# Reshaping a minibinder against a MarR family regulator

A tryptophan, with its broad indole ring and hydrogen-bonding nitrogen, sits near the end of a loop on our target, a bacterial MarR family transcriptional regulator. Nearby runs a helix rich in leucine and arginine. We approach this site with a 77-residue minibinder. Every structure here is computed, and every outcome reflects a model's assessment of the interface, with nothing measured.

Target sequence: MDDESTHEPTLEDFALAISLLVRRIRADAPPELREFSWTQKAVLTRLEKEGAMTSADLARAERIKPQSMSSAIASLVTMGLIERHAHPTDGRQMLIKLSAKGTKLRRTTREAKHAWLAQAITRLNKQEQALLFKAGALIARMVEDERD

Starting binder: MRRPREVRIPIRAEMRGRPVIVAFYFDLDGFDEPEFEVYDEGGNLLADEFDDSDLTEDIAVRADAAFIEYLLARRRR

A model of the two together, with the target as the first chain:
């Protein structure tokens, strides 16, 4: 019989568990993502979320220096992951958007990124799974309530 | 201001074709992404030479994995 003093998690225990989970999910990142810089990843993520943007809008939204943004965009274009298109109302501006290859990369890596989590959940019994998903909903609500 | 409790995780890597040591500073009391500093192999700080544009996901993932091992060892107590 183990020590009874360990059955109630503290706030510190909860915070540590969340940190472990986030870190473990990140540690299972697909090999394709491993070669990207944090700046390149931020650009792909933003374009996936918000669609076509100018370079200036991207730099502002991500709080990235213009030189680093310019370099990241050039590299991603060379990789075929993003494209430049003429701005519909100002031909001197270029819109940046995900290419078809970039969209596919984001979809496949997102699906693979959760592979460990999905498998880890299947090792839990049904009651534990239900509890875990309810906890996820509570966490999302706590963050959402802070905003609204 | 208070300094948070930090765990230093050194990762051997290559940045801009140079062998370096990337030291990540994880906060035991928080969830933020770690700060990092870059050193040459001799232990000299390469201040302000590198930023997020040089930090690949591979280096970050390796740091996360090492910190996970540290946290798991801490929990076994």
């Amino acid at each position: 019989m183990d020590d009874e003093s360990t059955h109630e998690p503290t706030l510190e225990d909860f915070a540590l568990a969340i940190s472990l989970l986030v870190r473990r999910i990140r540690a299972d990142a697909p090999p394709e993502l491993r070669e990207f810089s944090w700046t390149q990843k931020a650009v792909l993520t933003r374009l996936e979320k918000e669609g076509a943007m100018t370079s200036a809008d991207l730099a502002r939204a991500e709080r990235i220096k213009p030189q680093s943004m310019s370099s990241a965009i050039a590299s991603l274009v060379t990789m075929g992951l993003i494209e430049r298109h003429a701005h519909p109302t100002d031909g001197r501006q270029m819109l940046i958007k995900l290419s078809a290859k970039g969209t596919k990369l984001r979809r496949t890596t997102r699906e693979a990124k959760h592979a460990w989590l999905a498998q880890a959940i299947t090792r839990l019994n049904k009651q534990e799974q239900a509890l875990l998903f309810k906890a996820g909903a509570l966490i999302a609500r706590m963050v959402e309530d802070e905003r609204d | 201001m208070r300094r948070p409790r930090e765990v230093r995780i050194p990762i051997r890597a290559e940045m801009r074709g140079r062998p370096v040591i990337v030291a990540f500073y994880f906060d035991l009391d928080g969830f933020d992404e770690p700060e990092f500093e870059v050193y040459d192999e001799g232990g000299n700080l390469l201040a302000d030479e590198f930023d997020d544009s040089d930090l690949t996901e591979d280096i970050a993932v390796r740091a996360d994995a090492a910190f996970i091992e540290y946290l798991l060892a801490r929990r076994r107590r």

Initially, the binder's loop at Asp52 to Leu55 meets that tryptophan, target Trp38, and its neighbor Thr39. The binder's helix runs from target Arg34 and Lys41 toward Leu20 and Leu16. Each round makes substitutions in the incumbent, the best design so far.

## Round 1: Asp52Leu

Does Asp52Leu reduce binding to the target? Yes, the prediction is a large drop. The binder's Asp52 lies against target Trp38 and shares a backbone hydrogen bond with it. Leucine might seem a natural partner for an indole, but the model can no longer place the binder reliably. Aspartate may help shape this loop.

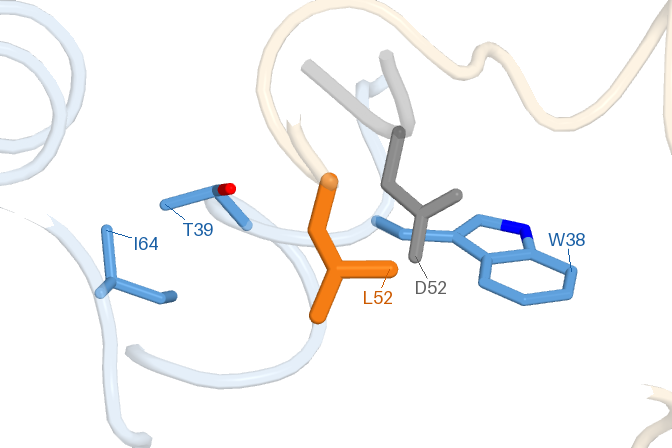
Asp52Leu near target Trp38, Thr39 and Ile64, with the old side chain gray, the new one orange and target residues blue. Here and below, any dashes link polar atoms that lie close in one sampled model; the text counts only contacts that most of the models share.

## Round 2: Asp52Val + Thr56Tyr

Will the target be bound less tightly after Asp52Val + Thr56Tyr? Yes, far less tightly, the model predicts. Valine removes the same aspartate, while tyrosine adds bulk where the binder's Thr56 only skims target Arg34 through Trp38. Again no dependable complex emerges. Losing Asp52 could be enough, though tyrosine's share is unknown.

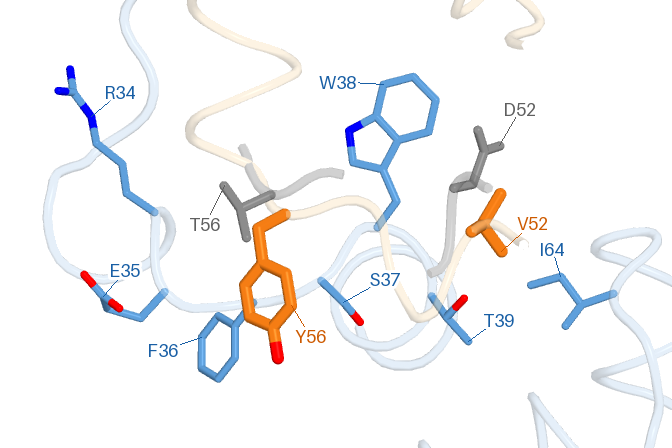
Asp52Val + Thr56Tyr beside target Arg34 through Thr39 and Ile64.

## Round 3: Leu55Ile

Can the Leu55Ile variant out-bind the incumbent? Yes, it is predicted to, and it takes over. Both loop residues rest against target Trp38 and bond to its backbone, while the binder's Glu57 loses a hydrogen bond to that tryptophan. The contacts don't explain the gain; isoleucine's branching close to the backbone may steady the loop.

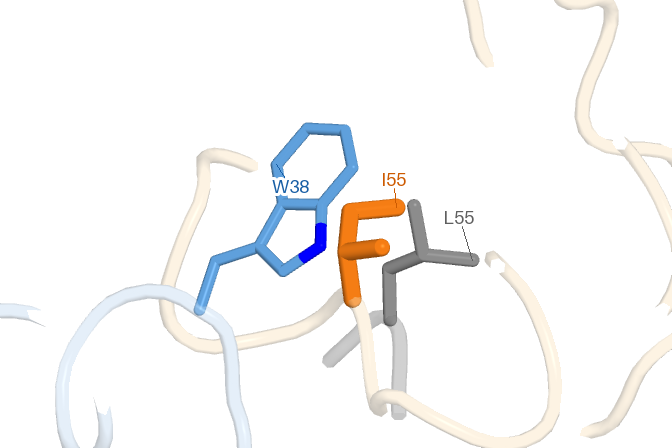
Leu55Ile beside target Trp38.

## Round 4: Ile55Met

Does binding get worse or better with Ile55Met? Most likely neither, so Ile55 stays. Methionine keeps the same contacts with target Trp38. The binder gains some contacts, including a backbone bond from Asp52 to target Thr39, but its Phe24 and Phe26 leave target Trp38 and Arg23, respectively. These shifts may cancel.

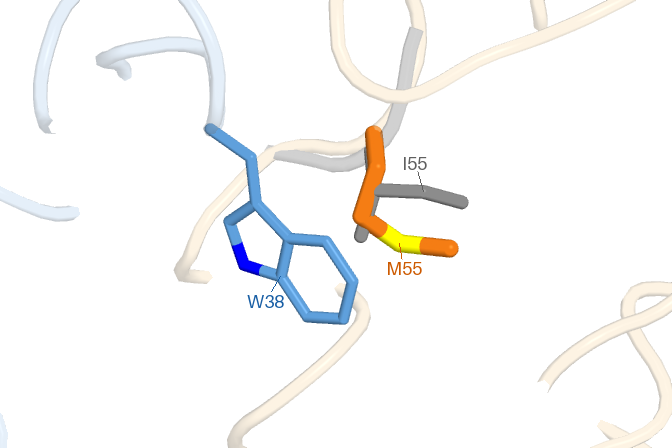
Ile55Met next to target Trp38.

## Round 5: Asp29Leu + Asp58Ser

Does Asp29Leu + Asp58Ser weaken binding? No, predicted binding increases, and both are kept. The binder's Asp29 had no lasting contact, whereas leucine reaches target Ala15 and Leu16, and its neighbor Leu28 joins it on Leu16. In the binder's helix, Ser58 gives up a salt bridge to target Arg34 but keeps the backbone bond. Covering a nonpolar patch plausibly helps, although neither substitution is tested alone.

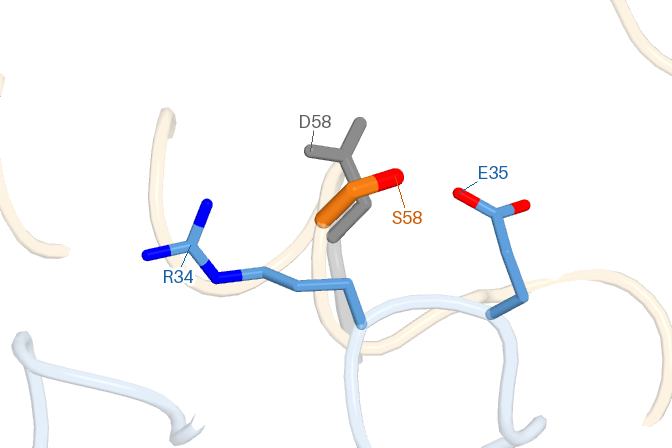
Asp58Ser beside target Arg34 and Glu35.

## Round 6: Met1Gly

Will the target be held less tightly after Met1Gly? No, about equally tightly in the model. The binder's first residue makes no sustained target contact in either form, so the tie is unsurprising. Met1 remains.

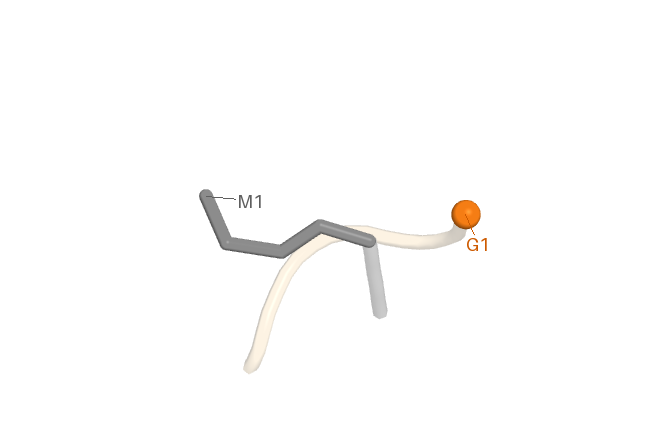
Met1Gly, with no target residue close enough to draw.

## Round 7: Phe31Leu + Ala60Ser + Phe67Ile

Can Phe31Leu + Ala60Ser + Phe67Ile out-bind the incumbent? Yes, by prediction, and all three carry forward. In a binder loop, Leu31 lets go of target Ile18 but retains Ser19, Val22 and a backbone hydrogen bond to Arg26. In the binder's helix, Ser60 adds a hydrogen bond to target Trp38, which alanine could only lean against, and Ile67 merely grazes target Arg23, where phenylalanine made firm contact. The new bond is an appealing explanation, but the credit belongs to the set.

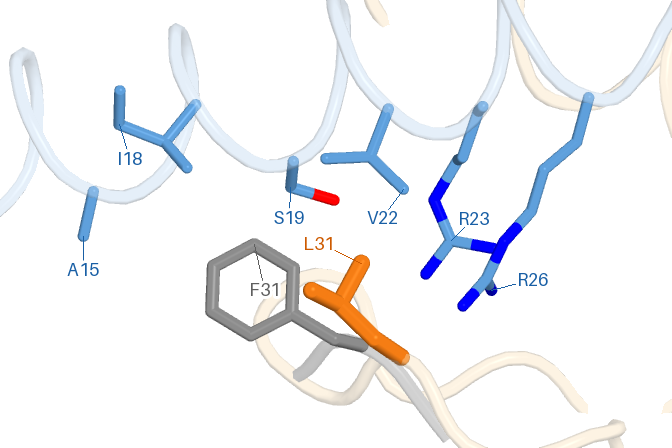
Phe31Leu among target Ala15, Ile18, Ser19, Val22, Arg23 and Arg26.

## Round 8: Asp52Pro

Is binding worse or better with Asp52Pro? Worse, most likely. Proline preserves both the backbone bond and the close contact with target Trp38, so the contacts leave the loss unexplained. Every replacement tried here is nonpolar, suggesting that aspartate's polarity or backbone preferences suit the loop. Asp52 stays.

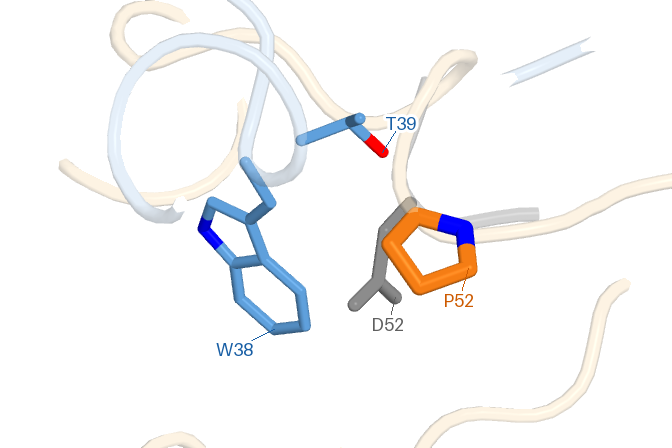
Asp52Pro beside target Trp38 and Thr39.

## Round 9: Leu31Met + Ile68Glu

Does Leu31Met + Ile68Glu reduce binding? Yes, the model expects it to, and the pair is dropped. Methionine keeps leucine's contacts and adds target Ile18. The binder's Ile68, however, nestled against target Leu20, Arg23 and Arg24, and glutamate only brushes Leu20 and Arg24. Lost hydrophobic contact is the likelier cause: arginine has a greasy stem, and its charge does not guarantee that an acid will fit nearby.

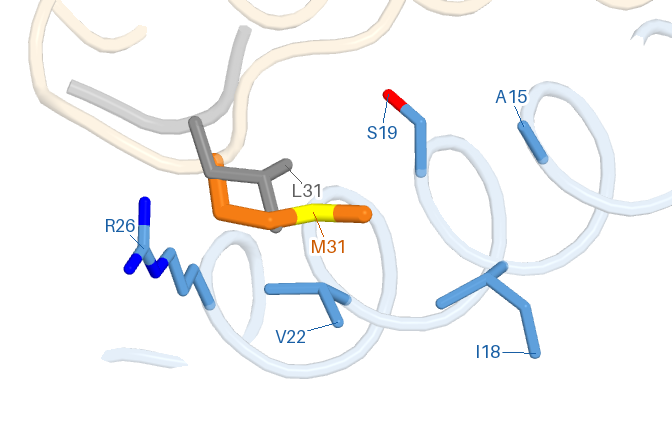
Leu31Met near target Ala15, Ile18, Ser19, Val22 and Arg26.

## Round 10: Leu29Asp + Ile55Leu

Will the grip on the target loosen after Leu29Asp + Ile55Leu? Yes, it is predicted to, so the incumbent stands. Both restore starting residues. Leu55 still meets target Trp38, but Asp29 abandons target Ala15 and Leu16, and the binder's Arg74 loses a salt bridge to target Glu12. The result agrees with rounds 3 and 5 without separating the two reversions.

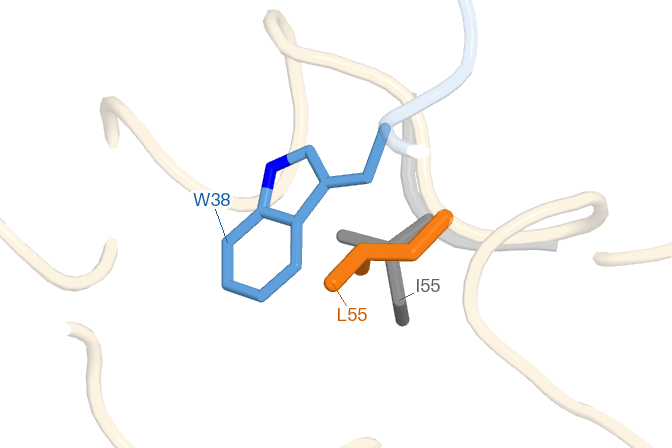
Ile55Leu against target Trp38.

## Round 11: Ala65Asp

Can the Ala65Asp variant out-bind the incumbent? No, the predictions tie. Alanine at this helix position has no regular target partner, and aspartate just reaches target Ala27, which offers no charge to pair with. Ala65 is retained.

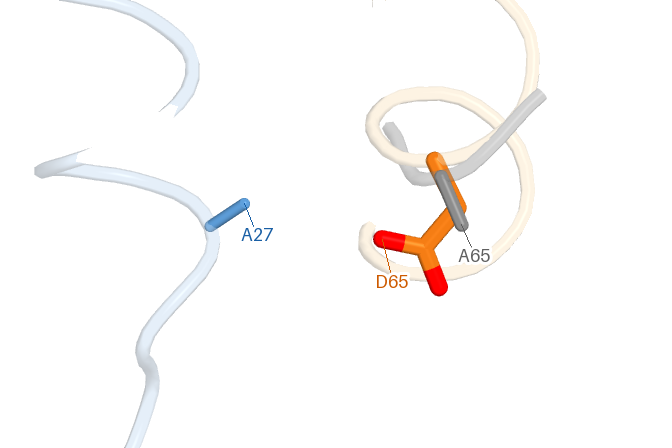
Ala65Asp near target Ala27.

## Round 12: Arg5Tyr

Does Arg5Tyr make binding worse or better? Most likely neither, and Arg5 stays. This binder loop residue has only a glancing contact with target Glu12, which tyrosine loses. The binder's Ile67 settles against target Arg23, with no evident net benefit.

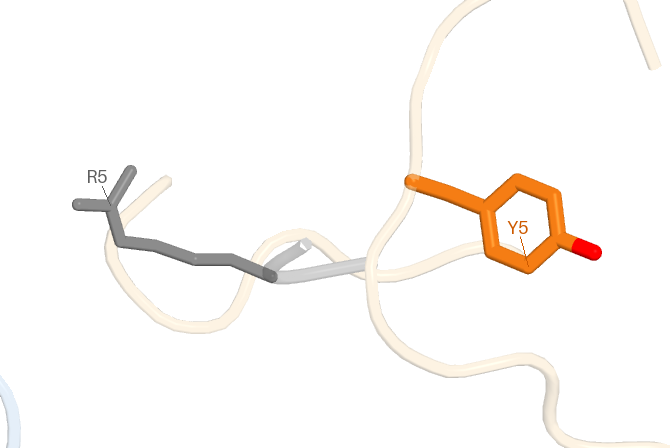
Arg5Tyr, with the old binder laid onto the new pose and no target residue near enough to draw.

## Round 13: Leu29His + Val61Leu

Does Leu29His + Val61Leu reduce binding? No, modelled binding holds, and the incumbent stays. Histidine keeps contact with target Leu16 but loses Ala15. In the binder's helix, Val61 hardly reached target Ala29, while the longer leucine meets target Ala27, Ala29 and Arg34. A gain may offset a loss, or both may matter little.

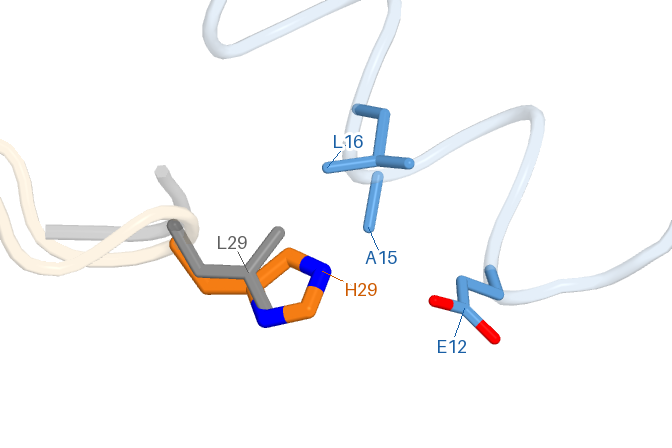
Leu29His beside target Glu12, Ala15 and Leu16.

## Round 14: Ser53Tyr

Will the target be bound less tightly after Ser53Tyr? Yes, much less tightly, by prediction. The binder's Ser53 hydrogen-bonds to target Thr39 through both backbone and side chain. Tyrosine holds no lasting contact, and new ones between the binder's Asp51 and target Lys65 don't compensate. Its hydroxyl probably sits too far out, on too large a ring, to replace serine's. Ser53 stays.

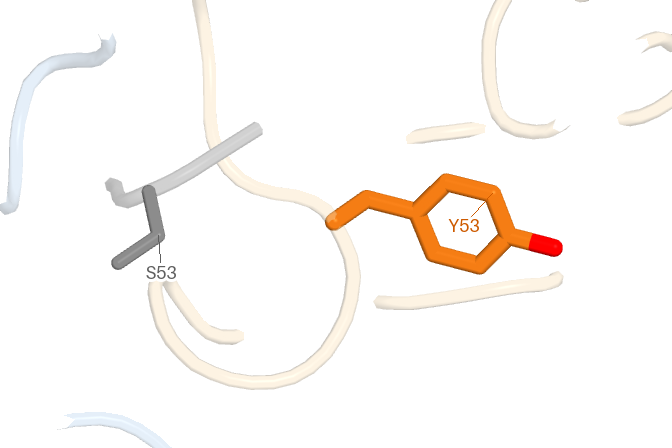
Ser53Tyr, with the old binder laid onto the new pose and no target residue within drawing range.

## Round 15: Glu57Lys

Can the Glu57Lys variant out-bind the incumbent? No, it falls far short in the model. At the start of the binder's helix, Glu57 lies against target Leu33 and Arg34, makes backbone bonds with target Arg34 and Phe36, and forms a salt bridge with target Lys41. With lysine, the binder has no trustworthy placement. Turning attraction to Lys41 into repulsion is a likely reason, and Glu57 remains.

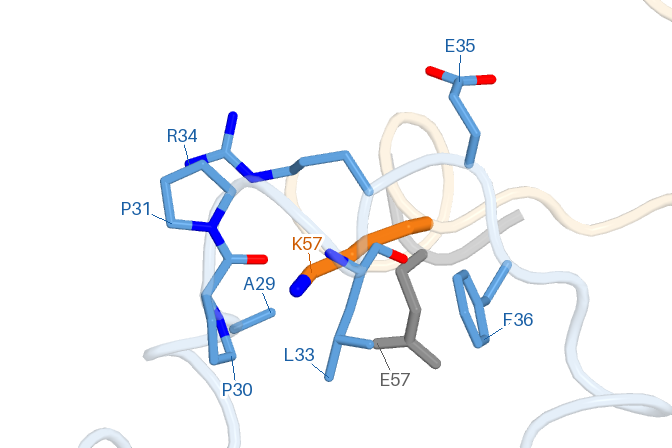
Glu57Lys, with the variant laid onto the earlier design's pose, near target Leu33, Arg34, Glu35 and Phe36.

## Round 16: Ser60Asn

Does binding get worse or better with Ser60Asn? Worse, most likely, so serine stays. Asparagine still touches and hydrogen-bonds to target Trp38, leaving no missing contact to blame. The larger amide may fit less comfortably between the binder's helix and the indole.

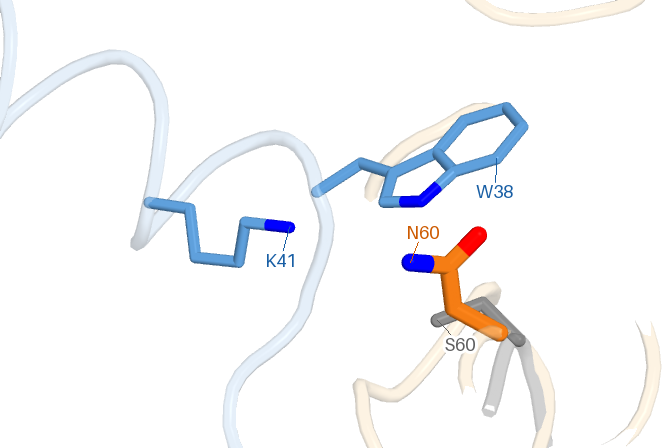
Ser60Asn beside target Trp38 and Lys41.

## Round 17: Leu29Phe + Asp51Tyr + Glu57Thr

Does Leu29Phe + Asp51Tyr + Glu57Thr reduce binding? Yes, the predicted loss is large, and none is kept. Phe29 adds target Glu12 to leucine's contacts. Tyr51 trades a hydrogen bond with target Ser68 for contact with Lys65. Thr57 keeps the backbone bonds but replaces the salt bridge to target Lys41 with a hydrogen bond. The binder's Asp52 and Ser53 also lose bonds to target Trp38 and Thr39. A disturbed loop and the missing charge could both contribute.

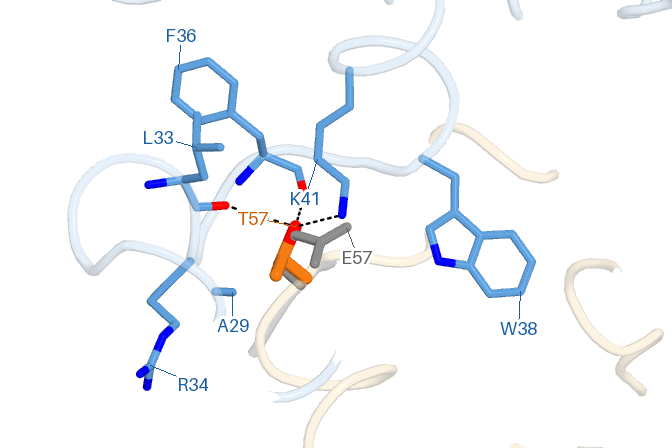
Glu57Thr among target Leu33, Arg34, Phe36, Trp38 and Lys41.

## Round 18: Glu33Lys

Will the target be bound less tightly after Glu33Lys? No, more tightly, the model predicts, and lysine is adopted. This binder loop residue keeps its contact with target Trp38 but loses a salt bridge to target Lys41, while the binder's Leu31 gains contact with target Arg23. Lysine's long chain and positive charge can suit an aromatic ring, though the contacts don't establish why it wins.

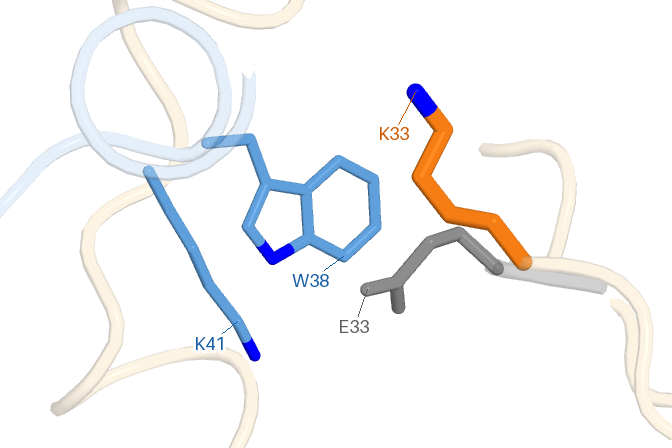
Glu33Lys beside target Trp38 and Lys41.

## The resulting design

The round 18 variant is the overall best, with a confidently modelled interface and far stronger predicted binding than the start. It carries Asp29Leu + Phe31Leu + Glu33Lys + Leu55Ile + Asp58Ser + Ala60Ser + Phe67Ile.

Final binder: MRRPREVRIPIRAEMRGRPVIVAFYFDLLGLDKPEFEVYDEGGNLLADEFDDSDITESISVRADAAIIEYLLARRRR

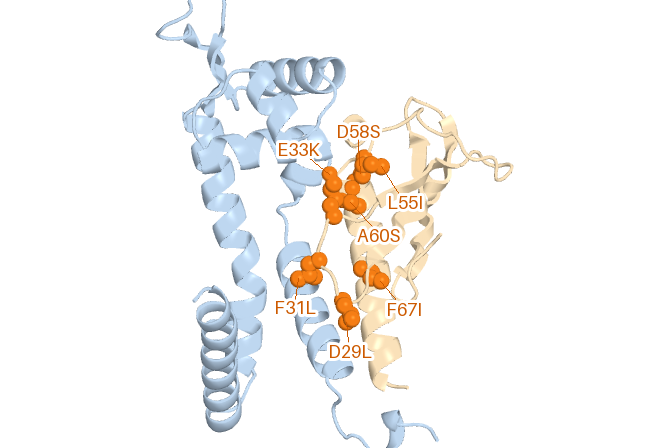
The final complex, with the target pale blue, the binder pale orange and side chains that differ from the start as orange spheres.

## What this target wants

The predictions favor surrounding target Trp38. On the binder, that means aspartate at 52, isoleucine or methionine at 55, lysine over glutamate at 33, and serine over asparagine at 60. They also favor a small serine at 53 for target Thr39, and glutamate at 57 for target Lys41, backed by main-chain bonds to target Arg34 and Phe36.

Along the target's helix, the preferred designs present nonpolar side chains: binder Leu29 at target Ala15 and Leu16, Leu31 at Ser19 and Val22, and Ile68 at Leu20 and the neighboring arginines. That evidence comes from combined substitutions and is less direct.

The predictions argue against nonpolar replacements at binder position 52, a bulky ring at 53, a positive charge at 57 and probably an acid at 68, while the changes tried at 1, 5 and 65 offer little. Salt bridges need judging individually: improved designs give them up at binder positions 33 and 58, but both variants lacking the one at 57 fare far worse.